The binder covered a largely hydrophobic surface on the target, an AB hydrolase-1 domain-containing protein from the grass family (Poaceae). Several helices presented leucine and phenylalanine side chains there, bordered by charged residues and the edge of a β-sheet.

Target sequence: MTTVEAFHGDVYDLTFGLGADHPPTAVALRKEFQRIILYQQSRQEDSALASILLRPWPTALSTARFTGDDGGVESVIDRVRRVYIKTASDRMVQPEQQEAMIRRWPPSKVMVMDTDHSPFFSAPELLFNLILKSL

Starting binder sequence: SRRSRLRRARVDAGPGMTKDMFRAWVARVKRANERAPTPESTDLVEALEEAADEYDGSGEFEIR

Predicted starting complex, target first:
Amino acid sequence: MTTVEAFHGDVYDLTFGLGADHPPTAVALRKEFQRIILYQQSRQEDSALASILLRPWPTALSTARFTGDDGGVESVIDRVRRVYIKTASDRMVQPEQQEAMIRRWPPSKVMVMDTDHSPFFSAPELLFNLILKSL
Amino acid sequence: SRRSRLRRARVDAGPGMTKDMFRAWVARVKRANERAPTPESTDLVEALEEAADEYDGSGEFEIR
């Protein structure tokens, strides 16, 4: 499952690193959509900085499946607690998508933040404190 | 790791978080921690600094 399906394809820029005759190799949100999708609850200077720092990500990550849903990987990470932090105002990964991910790959703990996609910017100290409590 | 647990925690930050973004967050929370530090919060700041140095941009990192 990819977050691209939450918004129509017109919000993305594609990179064809292998040429126009091959599938795209990287994807990025178009600049004009970055704030409204990723940072709509972040301070404007933080969202501007984040947009400058944002880099295209490989399409393999956009289409990759979670490997933790096979038995072998789970046995290796049984001692690693997984914490899923729900982002209730997230426009990149909608709440119903987050719930579906949680049902498919149940974490050890679910925490909820009322933030955009980027609690690192929109609620940095709250995020830190939630992680601290979960350890 | 010598923290209160022997197990590590894995955090999935999703695609699009760069190393520079991660470092900016860690710097911010480190500064906030200096106003009211505890041994546990200081250990977490240090673990996050290590995680930021090793972060490869994949969207996942470990707290050790």

The 64-residue minibinder had two helices and two strands. Its first helix set M21 and W25 against the target, its second contributed L44, V45 and L48, and its first strand made a backbone hydrogen bond with target R81. All structures and effects on binding described here were computed, and none was tested by experiment. Each variant carried substitutions in the binder and was compared with the baseline, the best design up to that point.

The predicted effect of M21S with L44S on binding was strongly unfavorable. Binder M21 had lain against target A50, L53, L54 and F121, and binder L44 against target F128, I131 and L132. With two small polar serines, the binder could not be placed reliably. Loss of hydrophobic contact was the likely cause, although the share of each substitution was unknown.

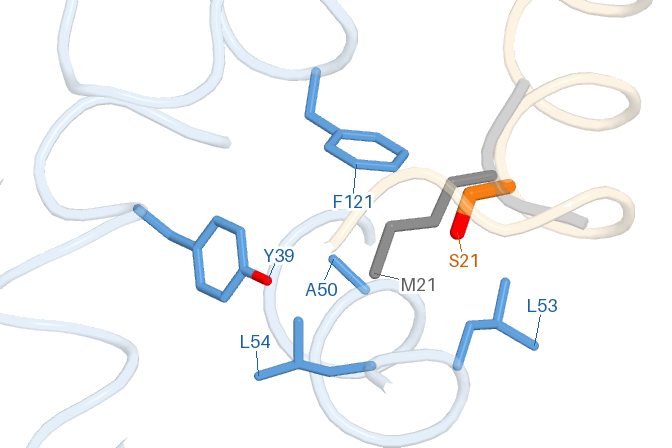
M21S beside target Y39, A50, L53, L54 and F121, with the old side chain in gray, the new one in orange and target residues in blue. Dashes in these pictures mark polar contacts in a single prediction; only those that persist from model to model count as bonds in the text.

The M21Y variant's modeled binding fell short of the baseline. Tyrosine kept methionine's partners and added hydrogen bonds to target Y39 and the backbone of target A50, but binder T18 lost contact with target L54. The rigid ring may have fitted less comfortably than flexible methionine, despite the extra bonds.

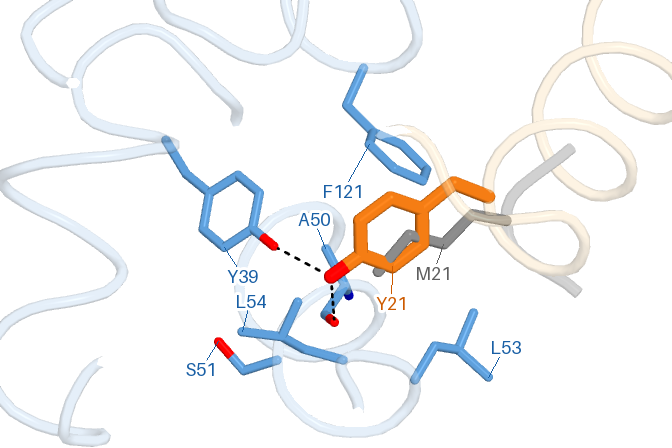
M21Y among target Y39, A50, L53, L54 and F121.

For W25R, binding was predicted to remain about the same. Tryptophan had spanned target F120, P124, L127, F128 and I131 and hydrogen-bonded to the backbone of that proline. In a shifted pose, arginine lay against target F120, F121 and P124, hydrogen-bonded to the backbones of both phenylalanines and formed a salt bridge with target D46. These polar interactions plausibly offset the lost ring contacts. The baseline kept tryptophan.

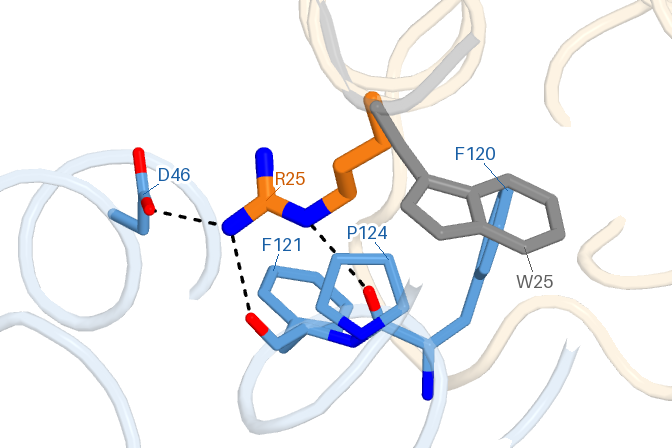
W25R with target D46, F120, F121 and P124, the old binder superimposed on the new pose.

The estimated effect of A9G with I63K was unfavorable. Binder A9, in the first strand, had only grazed target V80, R81 and L135, while binder I63, in the second, had rested on target L135. Neither replacement held a steady contact, and the pose moved. Either a more flexible strand or the loss of isoleucine's nonpolar contact could have been responsible.

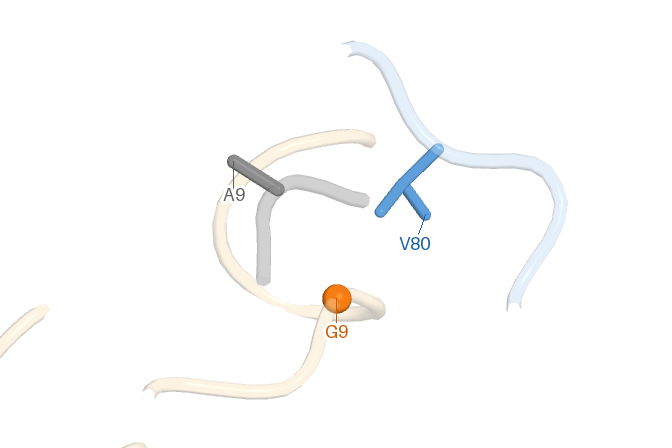
A9G near target V80, the old binder superimposed on the new pose.

The variant carrying A9L and M17F roughly matched the baseline in predicted binding. Leucine reached target V83 and L135, and phenylalanine, in a binder loop, met target F120 as methionine had. The added contacts brought no evident net benefit, and neither substitution was kept.

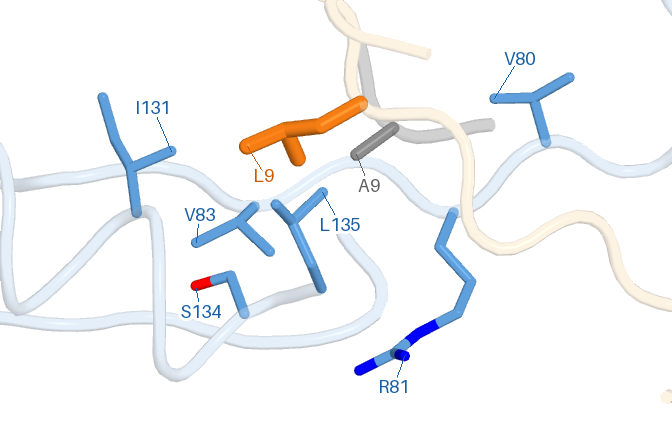
A9L beside target V80, R81, V83, S134 and L135.

For L48W, binding was expected to deteriorate sharply. Leucine had sat against target F128, whereas the tryptophan variant yielded no dependable bound arrangement. The large indole probably lacked room between the binder's second helix and the target.

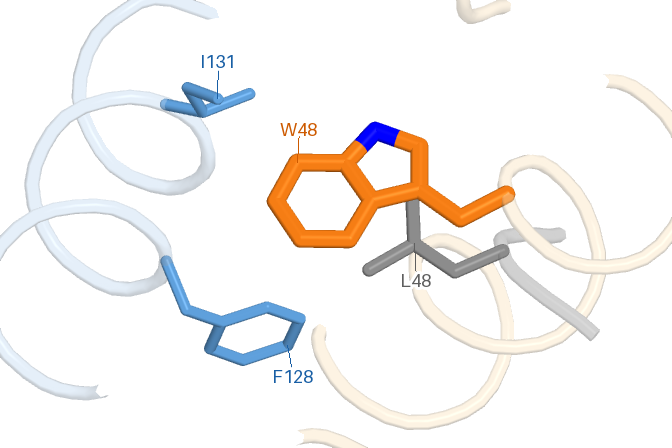
L48W with target F128 and I131.

The computed effect of W25M on binding was unfavorable. Methionine retained target F120 and P124 but gave up target L127, F128 and I131, along with the backbone hydrogen bond, and the binder shifted. Unlike arginine, it offered no polar bonds in exchange, which may explain why the two replacements fared differently.

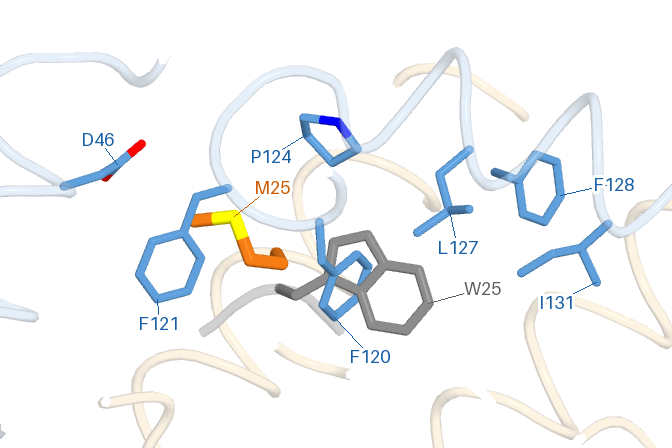
W25M among target F120, P124, L127, F128 and I131.

The variant combining A9E and E40K outperformed the baseline in predicted binding. Where alanine had scarcely reached the target, glutamate lay along target R81, V83, S134 and L135, forming a salt bridge with the arginine and a hydrogen bond with the serine. On the binder's second helix, E40 had only brushed target L132, but lysine contacted target L132 and L135 and hydrogen-bonded to both backbones. Lysine plausibly suited the exposed carbonyls at the end of the target's last helix. Neither substitution could be credited alone, and both entered the baseline.

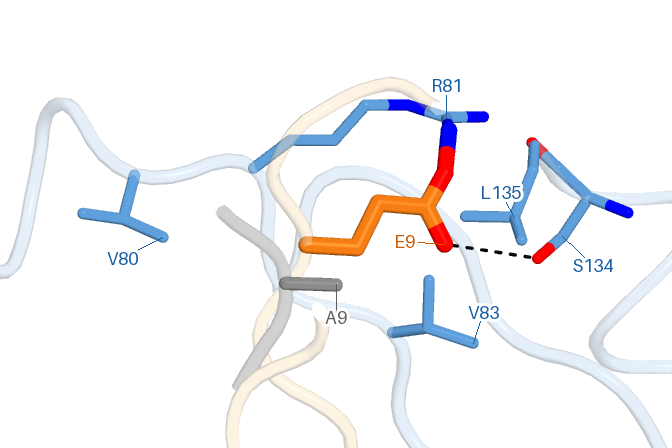
A9E beside target V80, R81, V83, S134 and L135.

For E60R, modeled binding persisted essentially unchanged. Glutamate in the binder's second strand had formed a salt bridge with target R65, and arginine put a like charge there instead. The bridge apparently contributed little, as is common for ion pairs exposed to water. The substitution was not adopted.

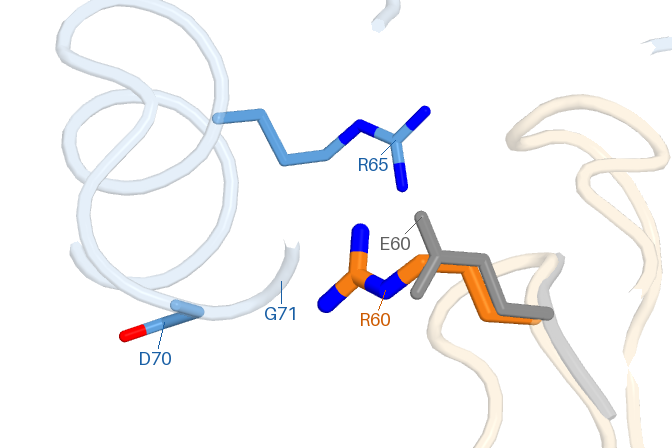
E60R near target R65, D70 and G71.

The estimate for M21V indicated an unfavorable effect on binding. In the current baseline, methionine touched target A50, L53, L54, F120 and F121, whereas valine reached only target L53 and F121. The pose shifted, and binder E9 lost its salt bridge and hydrogen bond. Valine seemed too short to fill the site, and its β-branched shape generally suits helices poorly.

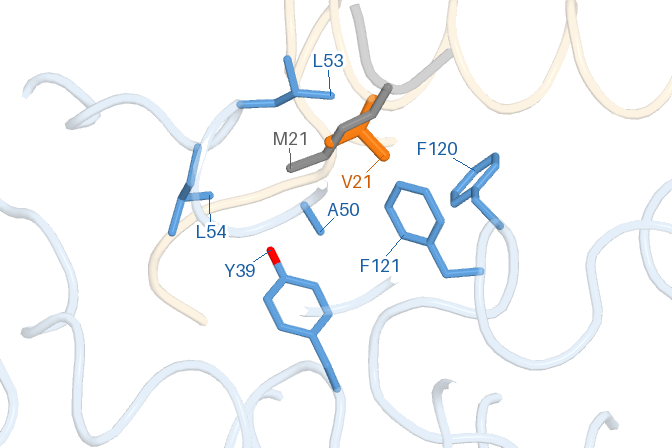
M21V among target A50, L53, L54, F120 and F121.

The L44V variant's predicted binding paralleled the baseline. Valine lost target I131 but still met target F128, L132 and L135, suggesting that a smaller hydrophobic side chain could cover enough of this patch. Leucine remained in the baseline.

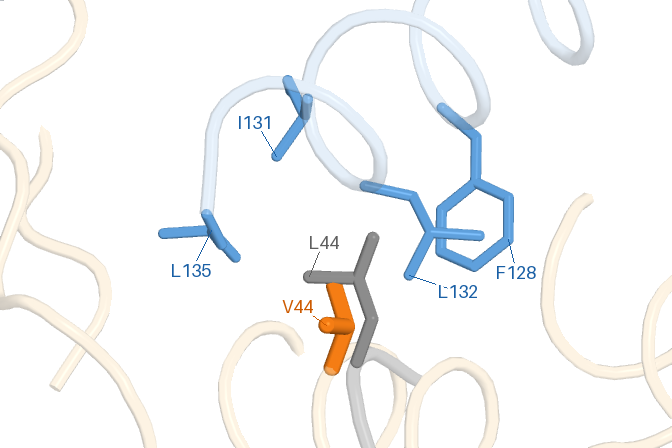
L44V with target F128, I131, L132 and L135.

For M21W, binding was predicted to weaken. Tryptophan reached target D46 and L49 but let go of target L54 and F120, and binder D20 lost its contact with target L53. Taken with tyrosine and valine, this suggested that the site preferred methionine's length and flexibility to either more bulk or less.

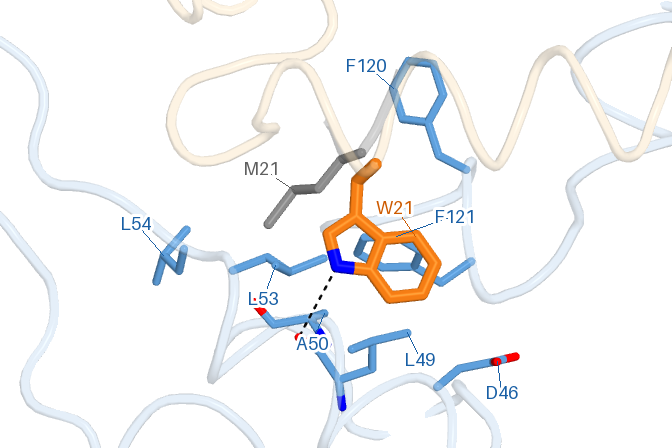
M21W among target D46, L49, A50, L53, L54 and F121.

The modeled effect of S58D was unfavorable. Serine, in a binder loop, had lightly touched target R65, and aspartate made no lasting contact despite its complementary charge. Elsewhere, hydrogen bonds were lost between binder E9 and target S134 and between the backbone of binder P15 and target H117. The local contacts did not explain these distant changes.

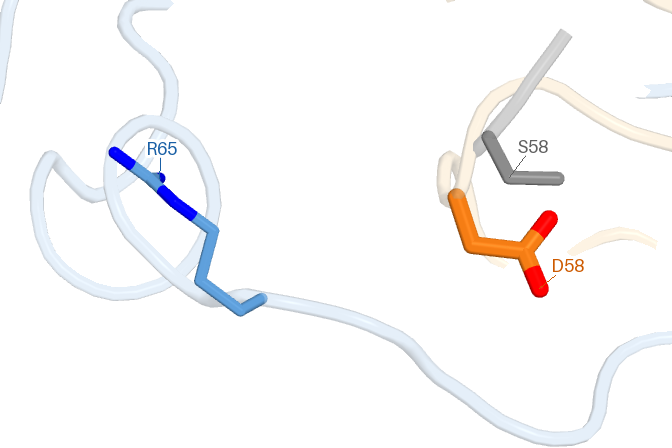
S58D near target R65.

The A24L variant surpassed the baseline in computed binding. Alanine, on the binder's first helix, had made no consistent contact, while leucine extended to target L49 and F121. It probably enlarged the hydrophobic patch around binder M21, outweighing the packing lost by binder R7 and R28. A24L was carried forward.

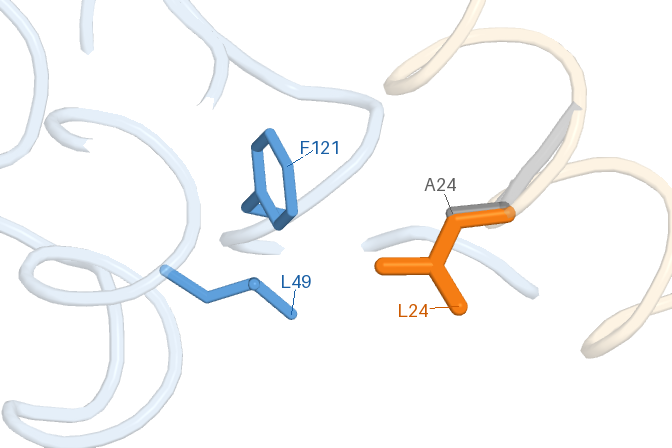
A24L with target L49 and F121.

For D12E with L44W, binding was expected to decline steeply. Binder D12 had lacked a steady partner, and glutamate only skimmed target H117. Tryptophan met target F128, I131, L132 and L135, as leucine had, but binder K40 lost its hydrogen bond to the backbone of target L135. Crowding by the indole was possible, although the contacts hardly explained so large a decline and neither substitution was tested alone.

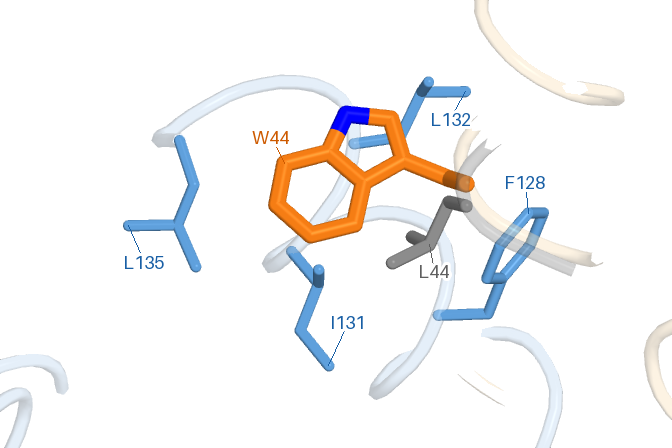
L44W with target F128, I131, L132 and L135.

The predicted effect of M17L on binding was favorable. Leucine rested on target F120, just as methionine had, and the gains appeared elsewhere. Binder D12 formed a salt bridge with target R65, binder F61 met target F120, and binder E9 settled against target R81. Leucine may have steadied the loop and the nearby strands, though its own contact did not reveal why. M17L joined the baseline.

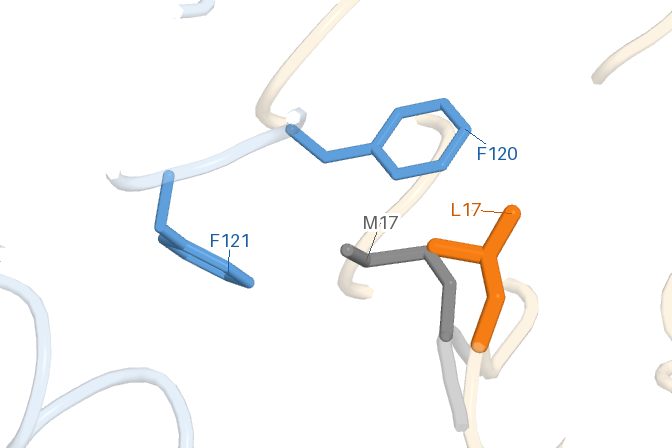
M17L beside target F120 and F121.

The variant with M21D and L24F fell far below the baseline in modeled binding. Of methionine's partners, aspartate kept only target F121. Phenylalanine lost leucine's contact with target L49 and merely grazed target D46 and F121. Placing a charge against nonpolar surface was probably costly, but a poorly fitting ring could also have contributed.

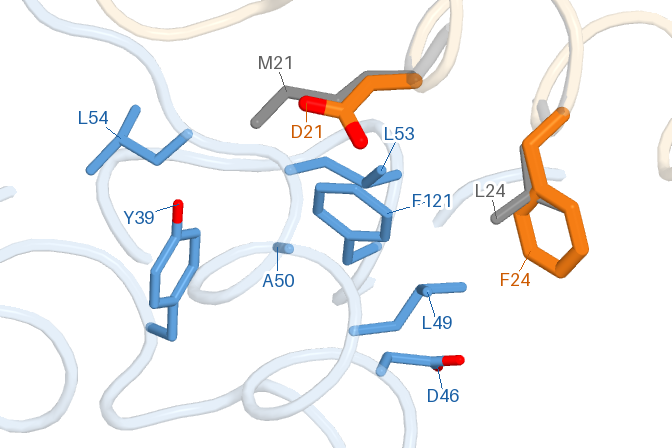
M21D and L24F among target D46, L49, A50, L53, L54 and F121.

The best design overall carried A9E, M17L, A24L and E40K. Its predicted binding was far better than that of the starting design, and its interface was modeled with confidence.

Final binder sequence: SRRSRLRRERVDAGPGLTKDMFRLWVARVKRANERAPTPKSTDLVEALEEAADEYDGSGEFEIR

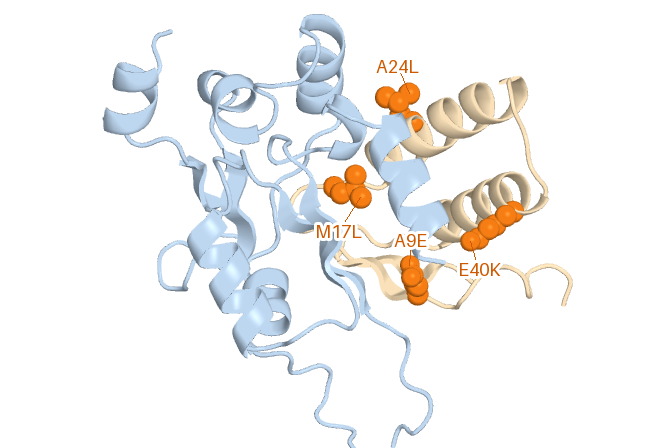
The whole final complex, with the target in pale blue, the binder in pale orange and the side chains that differ from the start as orange spheres.

Taken together, the predictions favored a closely fitted hydrophobic center. On the binder's first helix, this meant methionine at position 21 against target A50, L53, L54 and F121, and leucine at position 24 reaching target L49. Binder position 25 called for tryptophan's broad coverage from target F120 to I131, or for arginine with its compensating polar bonds. Leucine was preferred to methionine at binder position 17, beside target F120. Around target F128, the models favored aliphatic side chains of moderate size, with leucine or valine at binder position 44 and leucine at 48.

At the rim, the predictions favored binder E9 and K40 as a pair, engaging target R81 and the end of the target's last helix, alongside backbone pairing of the binder's first strand with target R81 and V83. Charge at binder position 60 mattered little. The binder choices to avoid were aromatic residues or valine at 21, methionine at 25, tryptophan at 48 and aspartate at 58. On the less certain evidence of paired substitutions, the predictions also disfavored small polar residues at 21, serine or tryptophan at 44, and glycine at 9 together with lysine at 63.